Mutational analysis of a nanobody designed against a bacterial polymerase nucleotidyl transferase domain-containing protein

Target sequence: MRKKSRAEPVTLEKESVKNLLRTLMPELRRIYRVRSLALFGSVVRGEARARSDIDLLVEFEDADFPVSLLEFISLRNFLSDKLGRRVDLVEKQTLRPTLRERILREAESI

Starting nanobody, numbered sequentially along the chain: QVQLVESGGGLVQAGGSLRLSCAASGFTGLPINMRWYRQAPGKEREWVAAIDVLAGKIYYADSVKGRFTISRDNAKNTVYLQMNSLKPEDTAVYYCNVSALYSRNRLGDYWGQGTQVTVSA

Folding the sequences together gives this model.
Amino acid sequence: MRKKSRAEPVTLEKESVKNLLRTLMPELRRIYRVRSLALFGSVVRGEARARSDIDLLVEFEDADFPVSLLEFISLRNFLSDKLGRRVDLVEKQTLRPTLRERILREAESI
Amino acid sequence: QVQLVESGGGLVQAGGSLRLSCAASGFTGLPINMRWYRQAPGKEREWVAAIDVLAGKIYYADSVKGRFTISRDNAKNTVYLQMNSLKPEDTAVYYCNVSALYSRNRLGDYWGQGTQVTVSA
Repeated sequence: MRKKSRAEPVTLEKESVKNLLRTLMPELRRIYRVRSLALFGSVVRGEARARSDIDLLVEFEDADFPVSLLEFISLRNFLSDKLGRRVDLVEKQTLRPTLRERILREAESI
Repeated sequence: QVQLVESGGGLVQAGGSLRLSCAASGFTGLPINMRWYRQAPGKEREWVAAIDVLAGKIYYADSVKGRFTISRDNAKNTVYLQMNSLKPEDTAVYYCNVSALYSRNRLGDYWGQGTQVTVSA
């Protein structure tokens, strides 16, 4: 009876975040059509602070059919509630070219 | 519980037409995407057509554009796929898929059992 809107906040350490996300991957693949998920930003760089967002890079299976806005928002909210932290969710296909190289170089796959 | 039941498949000659139906029941969430997929023997499942309910947009895979039409009943219980100018390459099991939103963070994903379409040369 602990299923509420948000879990206890995950430790802002990259292996802790990655381990929790790995347990979620089967559901993300089945329901949200996630092909891949990667962690980037301050958590990966070891620079996260107590108020830092968890930055996630997502790729979906249906490359020719875009994920709807409601599906994307639902996924972001799901992840935020499971991690107990604010999630900044970015779709790989929509990355600006100027940011893409930096993000992809530091991103760590789940 | 949610059930999606496809019907309308069968054997048809190349150049012919079929109309698939997907009867939906048991939804308690809000349907937000309605899709048709297909899977040929030995191949991966691929999407064919989709309705994005929120955007009011319809999408087709390149391989079926101009030949297939996705639609839904005004009562919103049935999704259709009108398939014209059928080719042997369209032979597959066709699946209905619906994504339904239950809350801000809860999405349901539902699949039918499939209906066989066979197009003879």

All structures and effects came from computational prediction, and none was confirmed by experiment.

(1) Once R35K+A50I+Y59H+N105L was introduced, predicted affinity was lower, with no reliable pose. In the starting binder, Arg35 (CDR1), Ala50 and Tyr59 (CDR2) all touched target Phe65, and Arg35 formed a salt bridge with target Glu71. The side chain of Asn105 (CDR3) hydrogen-bonded to target Asp81, which leucine cannot do. No single cause could be identified, and the parent sequence was retained.

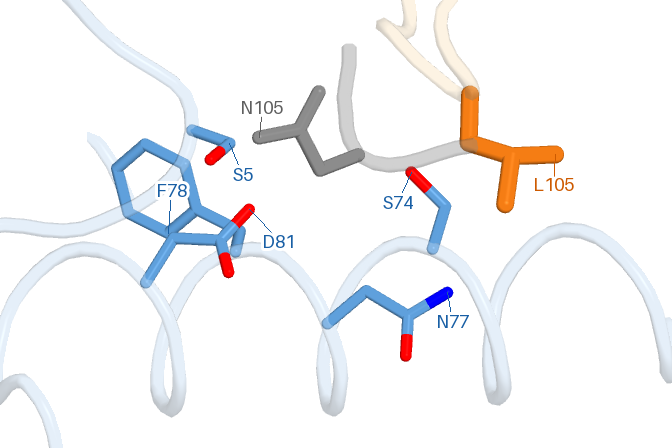
N105L overlaid on the earlier pose near target Asn77, Phe78 and Asp81, with the old side chain gray, the new one orange and target residues blue. Here and below, any dashes link polar atoms that lie close in one sampled model; some don't hold up in repeat predictions, and the text doesn't count them.

(2) With M34V+L54I, the modelled association seemed to improve, and this variant became the parent sequence. Position 34 (CDR1) made no stable contact either way, and Ile54 (CDR2) lay against target Leu70 as leucine had. Hydrogen bonds from binder Tyr37 and Ser99 disappeared, so the contacts did not explain the gain.

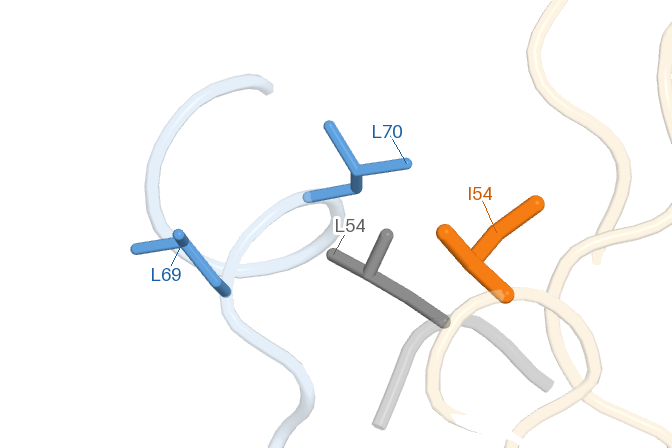
L54I beside target Leu69 and Leu70.

(3) Here Y102L+S103P+R104T+R106Y, all in CDR3, greatly raised predicted binding and was carried forward. Binder Arg104 had formed a salt bridge with target Asp81 and hydrogen bonds with Asn77, all of which threonine gave up. Whereas Arg106 had only grazed the target, Tyr106 rested against target Phe78 and hydrogen-bonded to Asp81 as the pose shifted. A ring bearing a hydroxyl plausibly suited this mixed aromatic and acidic patch. Positions 102 and 103 made no stable contact, although proline may have stiffened the loop.

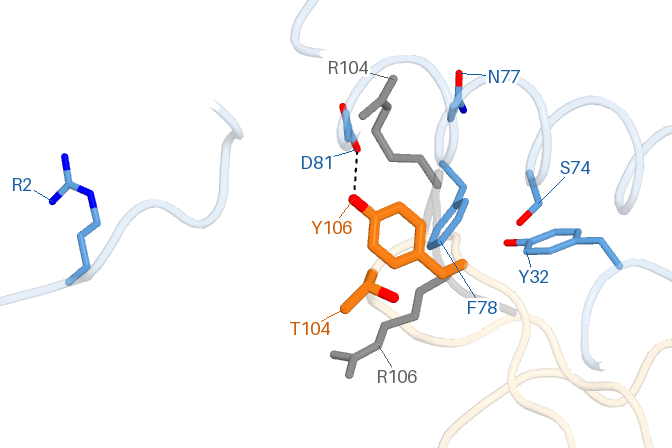
R106Y and R104T near target Asn77, Phe78 and Asp81.

(4) With N33Y+Y59F+L101N+L107F, the binder's predicted hold loosened sharply, leaving no dependable pose. In the parent sequence, Asn33 (CDR1) hydrogen-bonded to target Glu71, Tyr59 covered target Phe65 and Pro66, and Leu101 (CDR3) brushed target Ser74. Leu107 (CDR3) lay against target Tyr32, Glu71 and Ser74, with backbone hydrogen bonds to Tyr32 and Ser74. The larger rings at 33 and 107 may have fitted poorly.

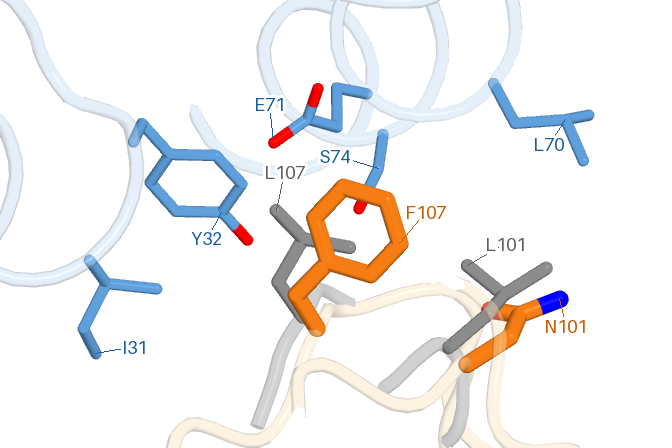
L107F and L101N near target Tyr32, Leu70, Glu71 and Ser74.

(5) Once I32E+N33D+A50T+L107M was introduced, computed affinity was far lower and the pose uncertain. Binder Ile32 (CDR1) had rested on target Leu70 and Glu71, so two new carboxylates at 32 and 33 were probably unwelcome beside that glutamate. The variant also altered Ala50 against target Phe65 and replaced the branched Leu107 with flexible methionine.

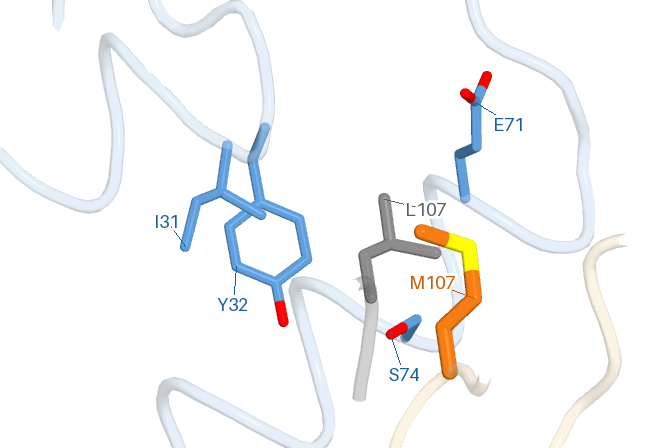
L107M near target Tyr32, Glu71 and Ser74.

(6) With N33Y+D52N+L101V+L107F, the predicted association seemed to deteriorate severely, and no placement was trustworthy. Binder Asp52 (CDR2) and Leu101 had only skimmed target Ser68 and Ser74, respectively. The two aromatic mutations shared with variant 4, at more closely engaged positions, were the likelier cause.

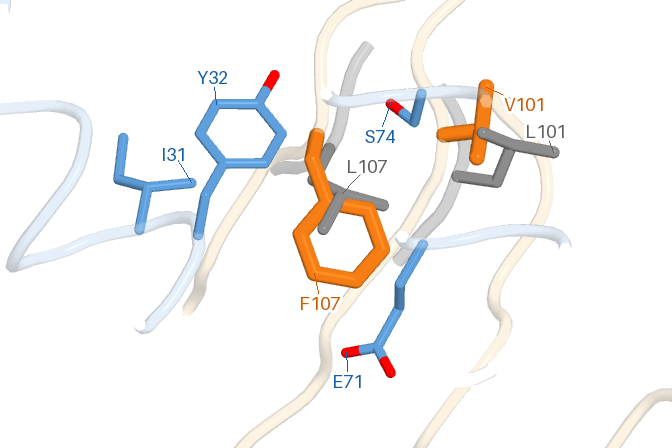
L107F and L101V near target Tyr32, Glu71 and Ser74.

(7) Here I32A+L107F greatly lowered predicted binding and left the pose unresolved. Alanine shortened the side chain that had met target Leu70, and phenylalanine added bulk beside target Tyr32. Binder Asn33 was intact, so changing it was not required for a loss of this size.

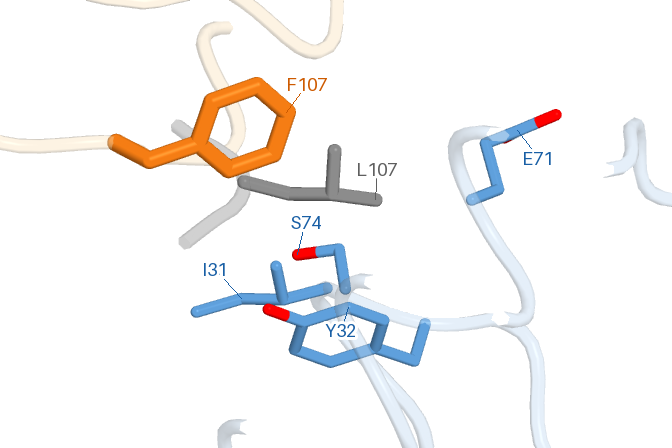
L107F overlaid on the earlier pose near target Tyr32, Glu71 and Ser74.

(8) With G29D+V53L, the modelled hold was essentially unchanged, and the parent sequence was kept. Neither position 29 (CDR1) nor 53 (CDR2) made stable target contact before or after, which probably explained the tolerance.

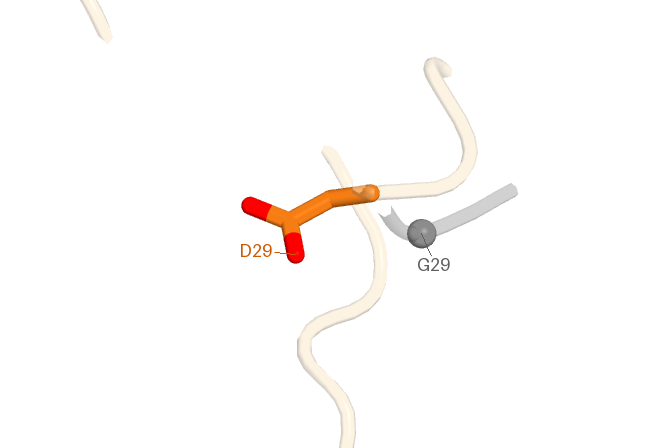
G29D, with no target residue close enough to be drawn.

(9) Once I32S+L107N was introduced, predicted affinity was much lower, again without a credible pose. These were the two positions changed in variant 7, now given polar side chains. Asparagine is close to leucine in size, suggesting that nonpolar character mattered against target Tyr32, against target Leu70, or at both sites.

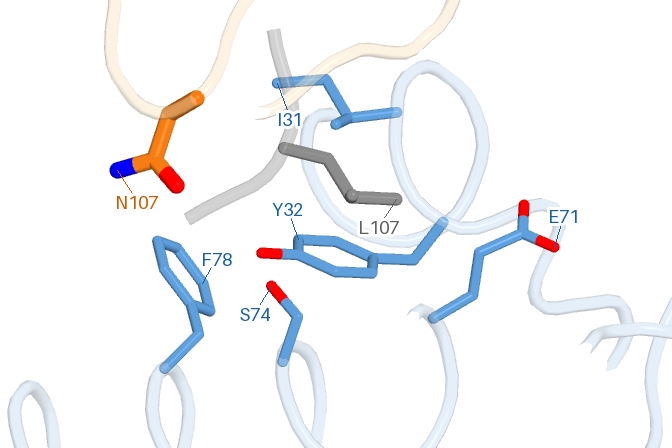
L107N overlaid on the earlier pose near target Tyr32, Glu71 and Ser74.

(10) With R35M+Y59R, the computed association seemed to deteriorate markedly. Binder Met35 kept the contact with target Phe65 but no longer reached target Arg33, and relieving that like-charge pairing brought no net benefit. Binder Arg59 touched Phe65 but lost Pro66. A flexible, charged chain probably covered these two nonpolar rings less well than tyrosine had.

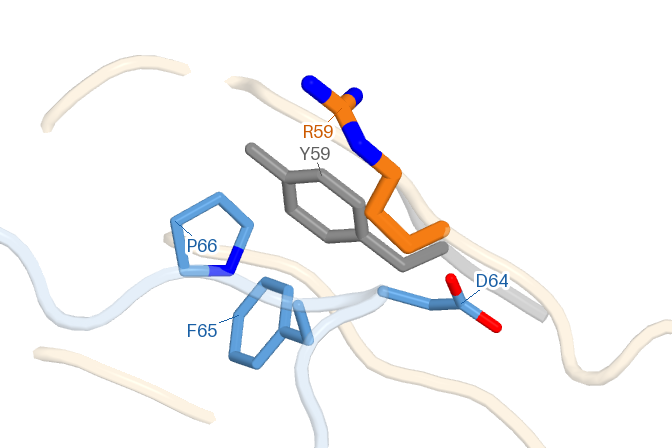
Y59R near target Asp64, Phe65 and Pro66.

(11) Here P31I+I32V+P103S+D109S lowered predicted binding substantially. Binder Val32 preserved the contacts with target Leu70 and Glu71, while positions 31 (CDR1) and 103 remained without stable contacts. Ser109 (CDR3) lost the aspartate's salt bridge to target Arg30. The pose shifted, and binder Tyr106 parted from target Asp81. New salt bridges elsewhere did not compensate, and removing two prolines may also have relaxed the loops.

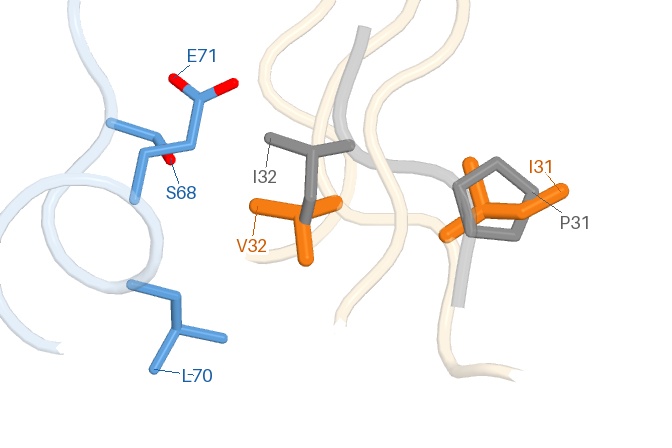
I32V and P31I near target Ser68, Leu70 and Glu71.

(12) With A50M+I54V+L101I+N105D, the predicted hold loosened considerably. Binder Met50 met target Pro66 instead of Phe65, and binder Asn33 and Tyr59 also lost Phe65, suggesting that the longer side chain disturbed the packing around that ring. Val54 touched target Leu70, Ile101 remained marginal, and Asp105 kept the backbone hydrogen bond to target Ser74.

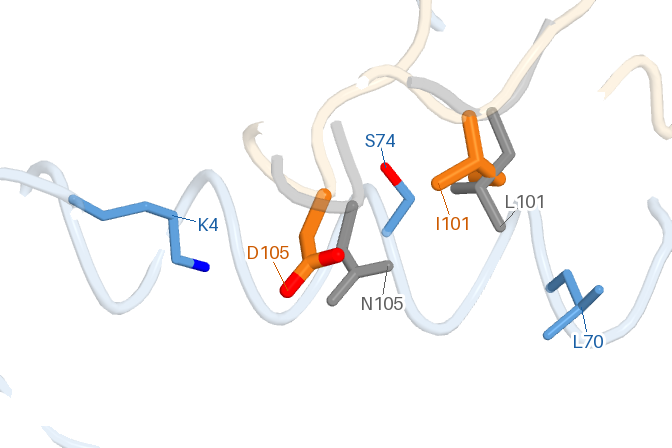
N105D and L101I near target Lys4, Leu70 and Ser74.

(13) Once Y59F+D109N was introduced, modelled affinity was lower. Binder Phe59 preserved the packing on target Phe65 and Pro66. Asn109 exchanged the salt bridge to target Arg30 for a hydrogen bond to the backbone of target Ile31. Losing the charge was a plausible cause, although the missing tyrosine hydroxyl could not be excluded.

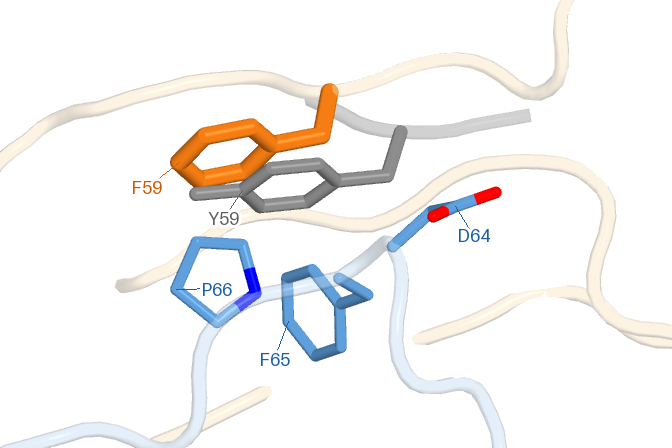
Y59F near target Asp64, Phe65 and Pro66.

(14) With G29D+A55E+A100T+G108D, the predicted association seemed to improve, giving a new parent sequence. Positions 29, 55 (CDR2) and 100 (CDR3) made no stable contact, while Asp108 (CDR3), unlike glycine, lightly touched target Arg30 and Ile31. Binder Leu101 gained contact with target Leu70, and Thr104 with target Lys4. Added negative charge may have suited the nearby basic residues, although G29D had brought no gain in variant 8.

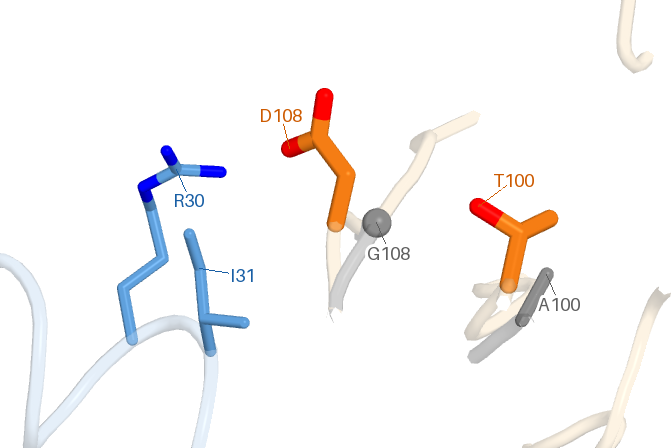
G108D and A100T near target Arg30 and Ile31.

(15) Here D108L+D109Y sharply lowered computed binding, and no reliable pose remained. Both binder carboxylates near target Arg30 gave way to bulky neutral groups. As in variants 11 and 13, predicted binding fell when position 109 could no longer form its salt bridge.

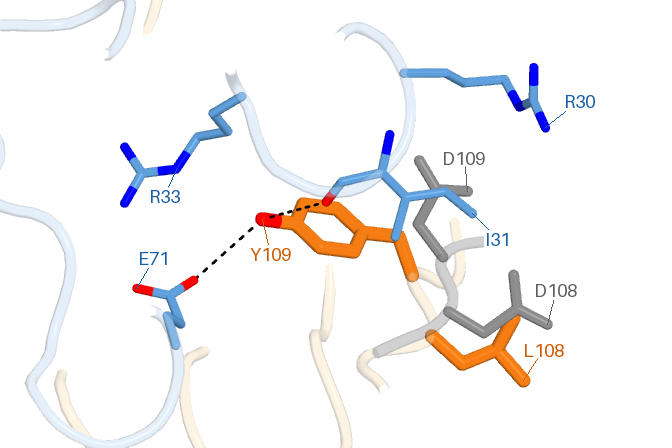
D109Y and D108L near target Arg30, Ile31 and Arg33.

(16) With R35M+Y59W, the modelled hold loosened greatly. Binder Met35 again kept only target Phe65. The pose shifted, with Trp59 lying on target Pro66 and Ser68 instead of Phe65, and binder Thr104 leaving target Lys4. The indole may have been too large, but R35M, shared with variant 10, could equally have been responsible.

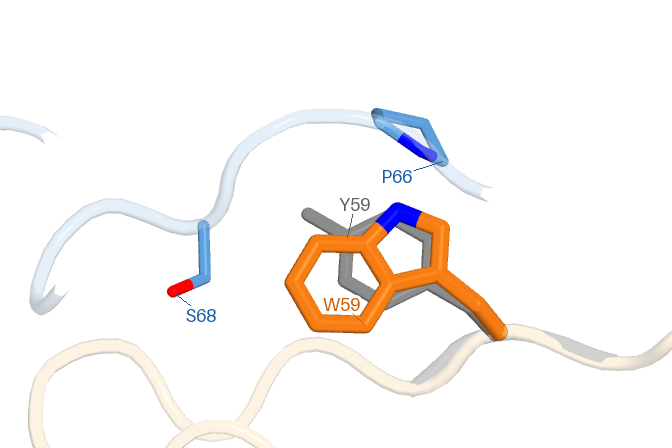
Y59W near target Pro66 and Ser68, with the old binder overlaid on the new pose.

(17) Once T104Y+Y106I+L107W+D108M was introduced, predicted affinity was far lower and the pose indeterminate. Binder Thr104 had touched target Lys3 and Lys4, and Tyr106 had spanned target Lys4, Phe78 and Asp81. Isoleucine could not supply the side-chain hydrogen bond to Asp81, tryptophan probably crowded the site of Leu107, and methionine removed a negative charge near target Arg30.

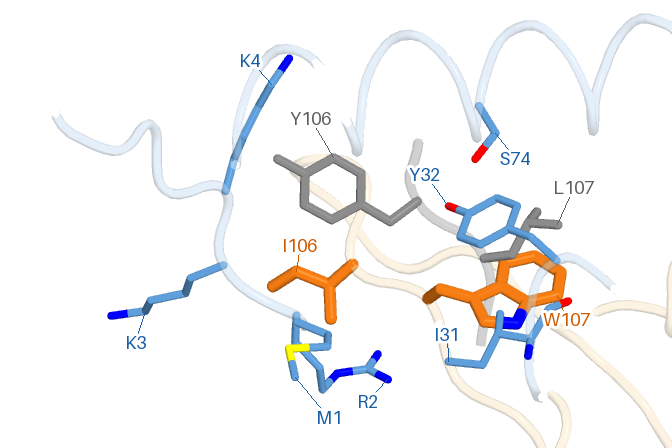
L107W and Y106I overlaid on the earlier pose near target Lys4, Tyr32 and Ser74.

(18) With A50T+Y59R, the computed association seemed to deteriorate steeply. Binder Thr50 made no stable contact, Arg59 reached only target Pro66, and binder Asn33 also left target Phe65. Much of the packing around that phenylalanine was therefore lost, which probably accounted for the decline.

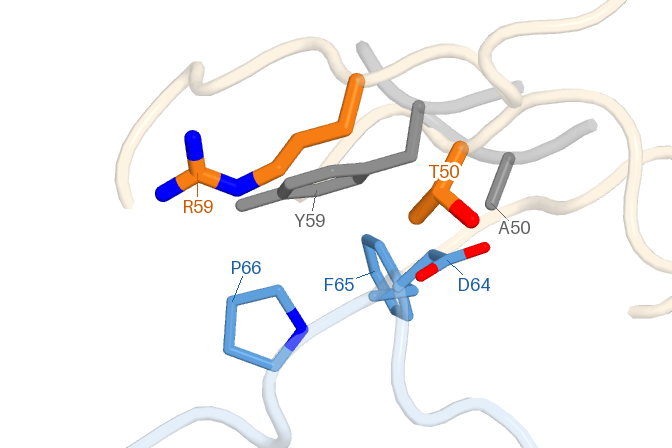
Y59R and A50T near target Asp64, Phe65 and Pro66.

The best design was variant 14, which also carried the mutations of variants 2 and 3. It had a confidently modelled interface and far stronger predicted binding than the starting nanobody.

Final sequence: QVQLVESGGGLVQAGGSLRLSCAASGFTDLPINVRWYRQAPGKEREWVAAIDVIEGKIYYADSVKGRFTISRDNAKNTVYLQMNSLKPEDTAVYYCNVSTLLPTNYLDDYWGQGTQVTVSA

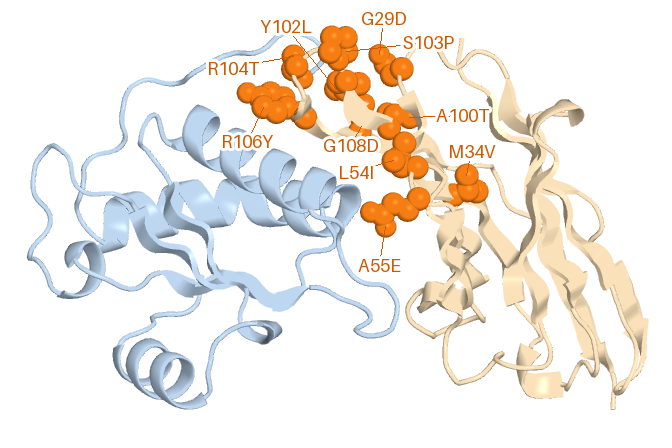
The final complex, with the target pale blue, the binder pale orange and side chains differing from the start shown as orange spheres.

Because mutations were always combined, the preferences at individual positions remained inferences. Around target Phe65 and Pro66, the predictions favored a small residue at binder position 50 and tyrosine at 59, supported by Arg35 and framework Trp47. At target Leu70 and Glu71, they favored aliphatic Ile32 and the small hydrogen-bonding Asn33. In CDR3, they favored tyrosine at 106 for target Phe78 and Asp81, leucine at 107 against target Tyr32, and aspartate at 109 for target Arg30, with the backbone of residue 105 bonded to target Ser74.

The predictions disfavored variants that enlarged residue 50, replaced Arg35 or Tyr59, placed polar residues at 32, or removed the charge at 109. Every variant that replaced Leu107, whether with an aromatic, flexible or polar side chain, lost a reliable pose. Gains came from variants that preserved these residues and changed the loop positions around them.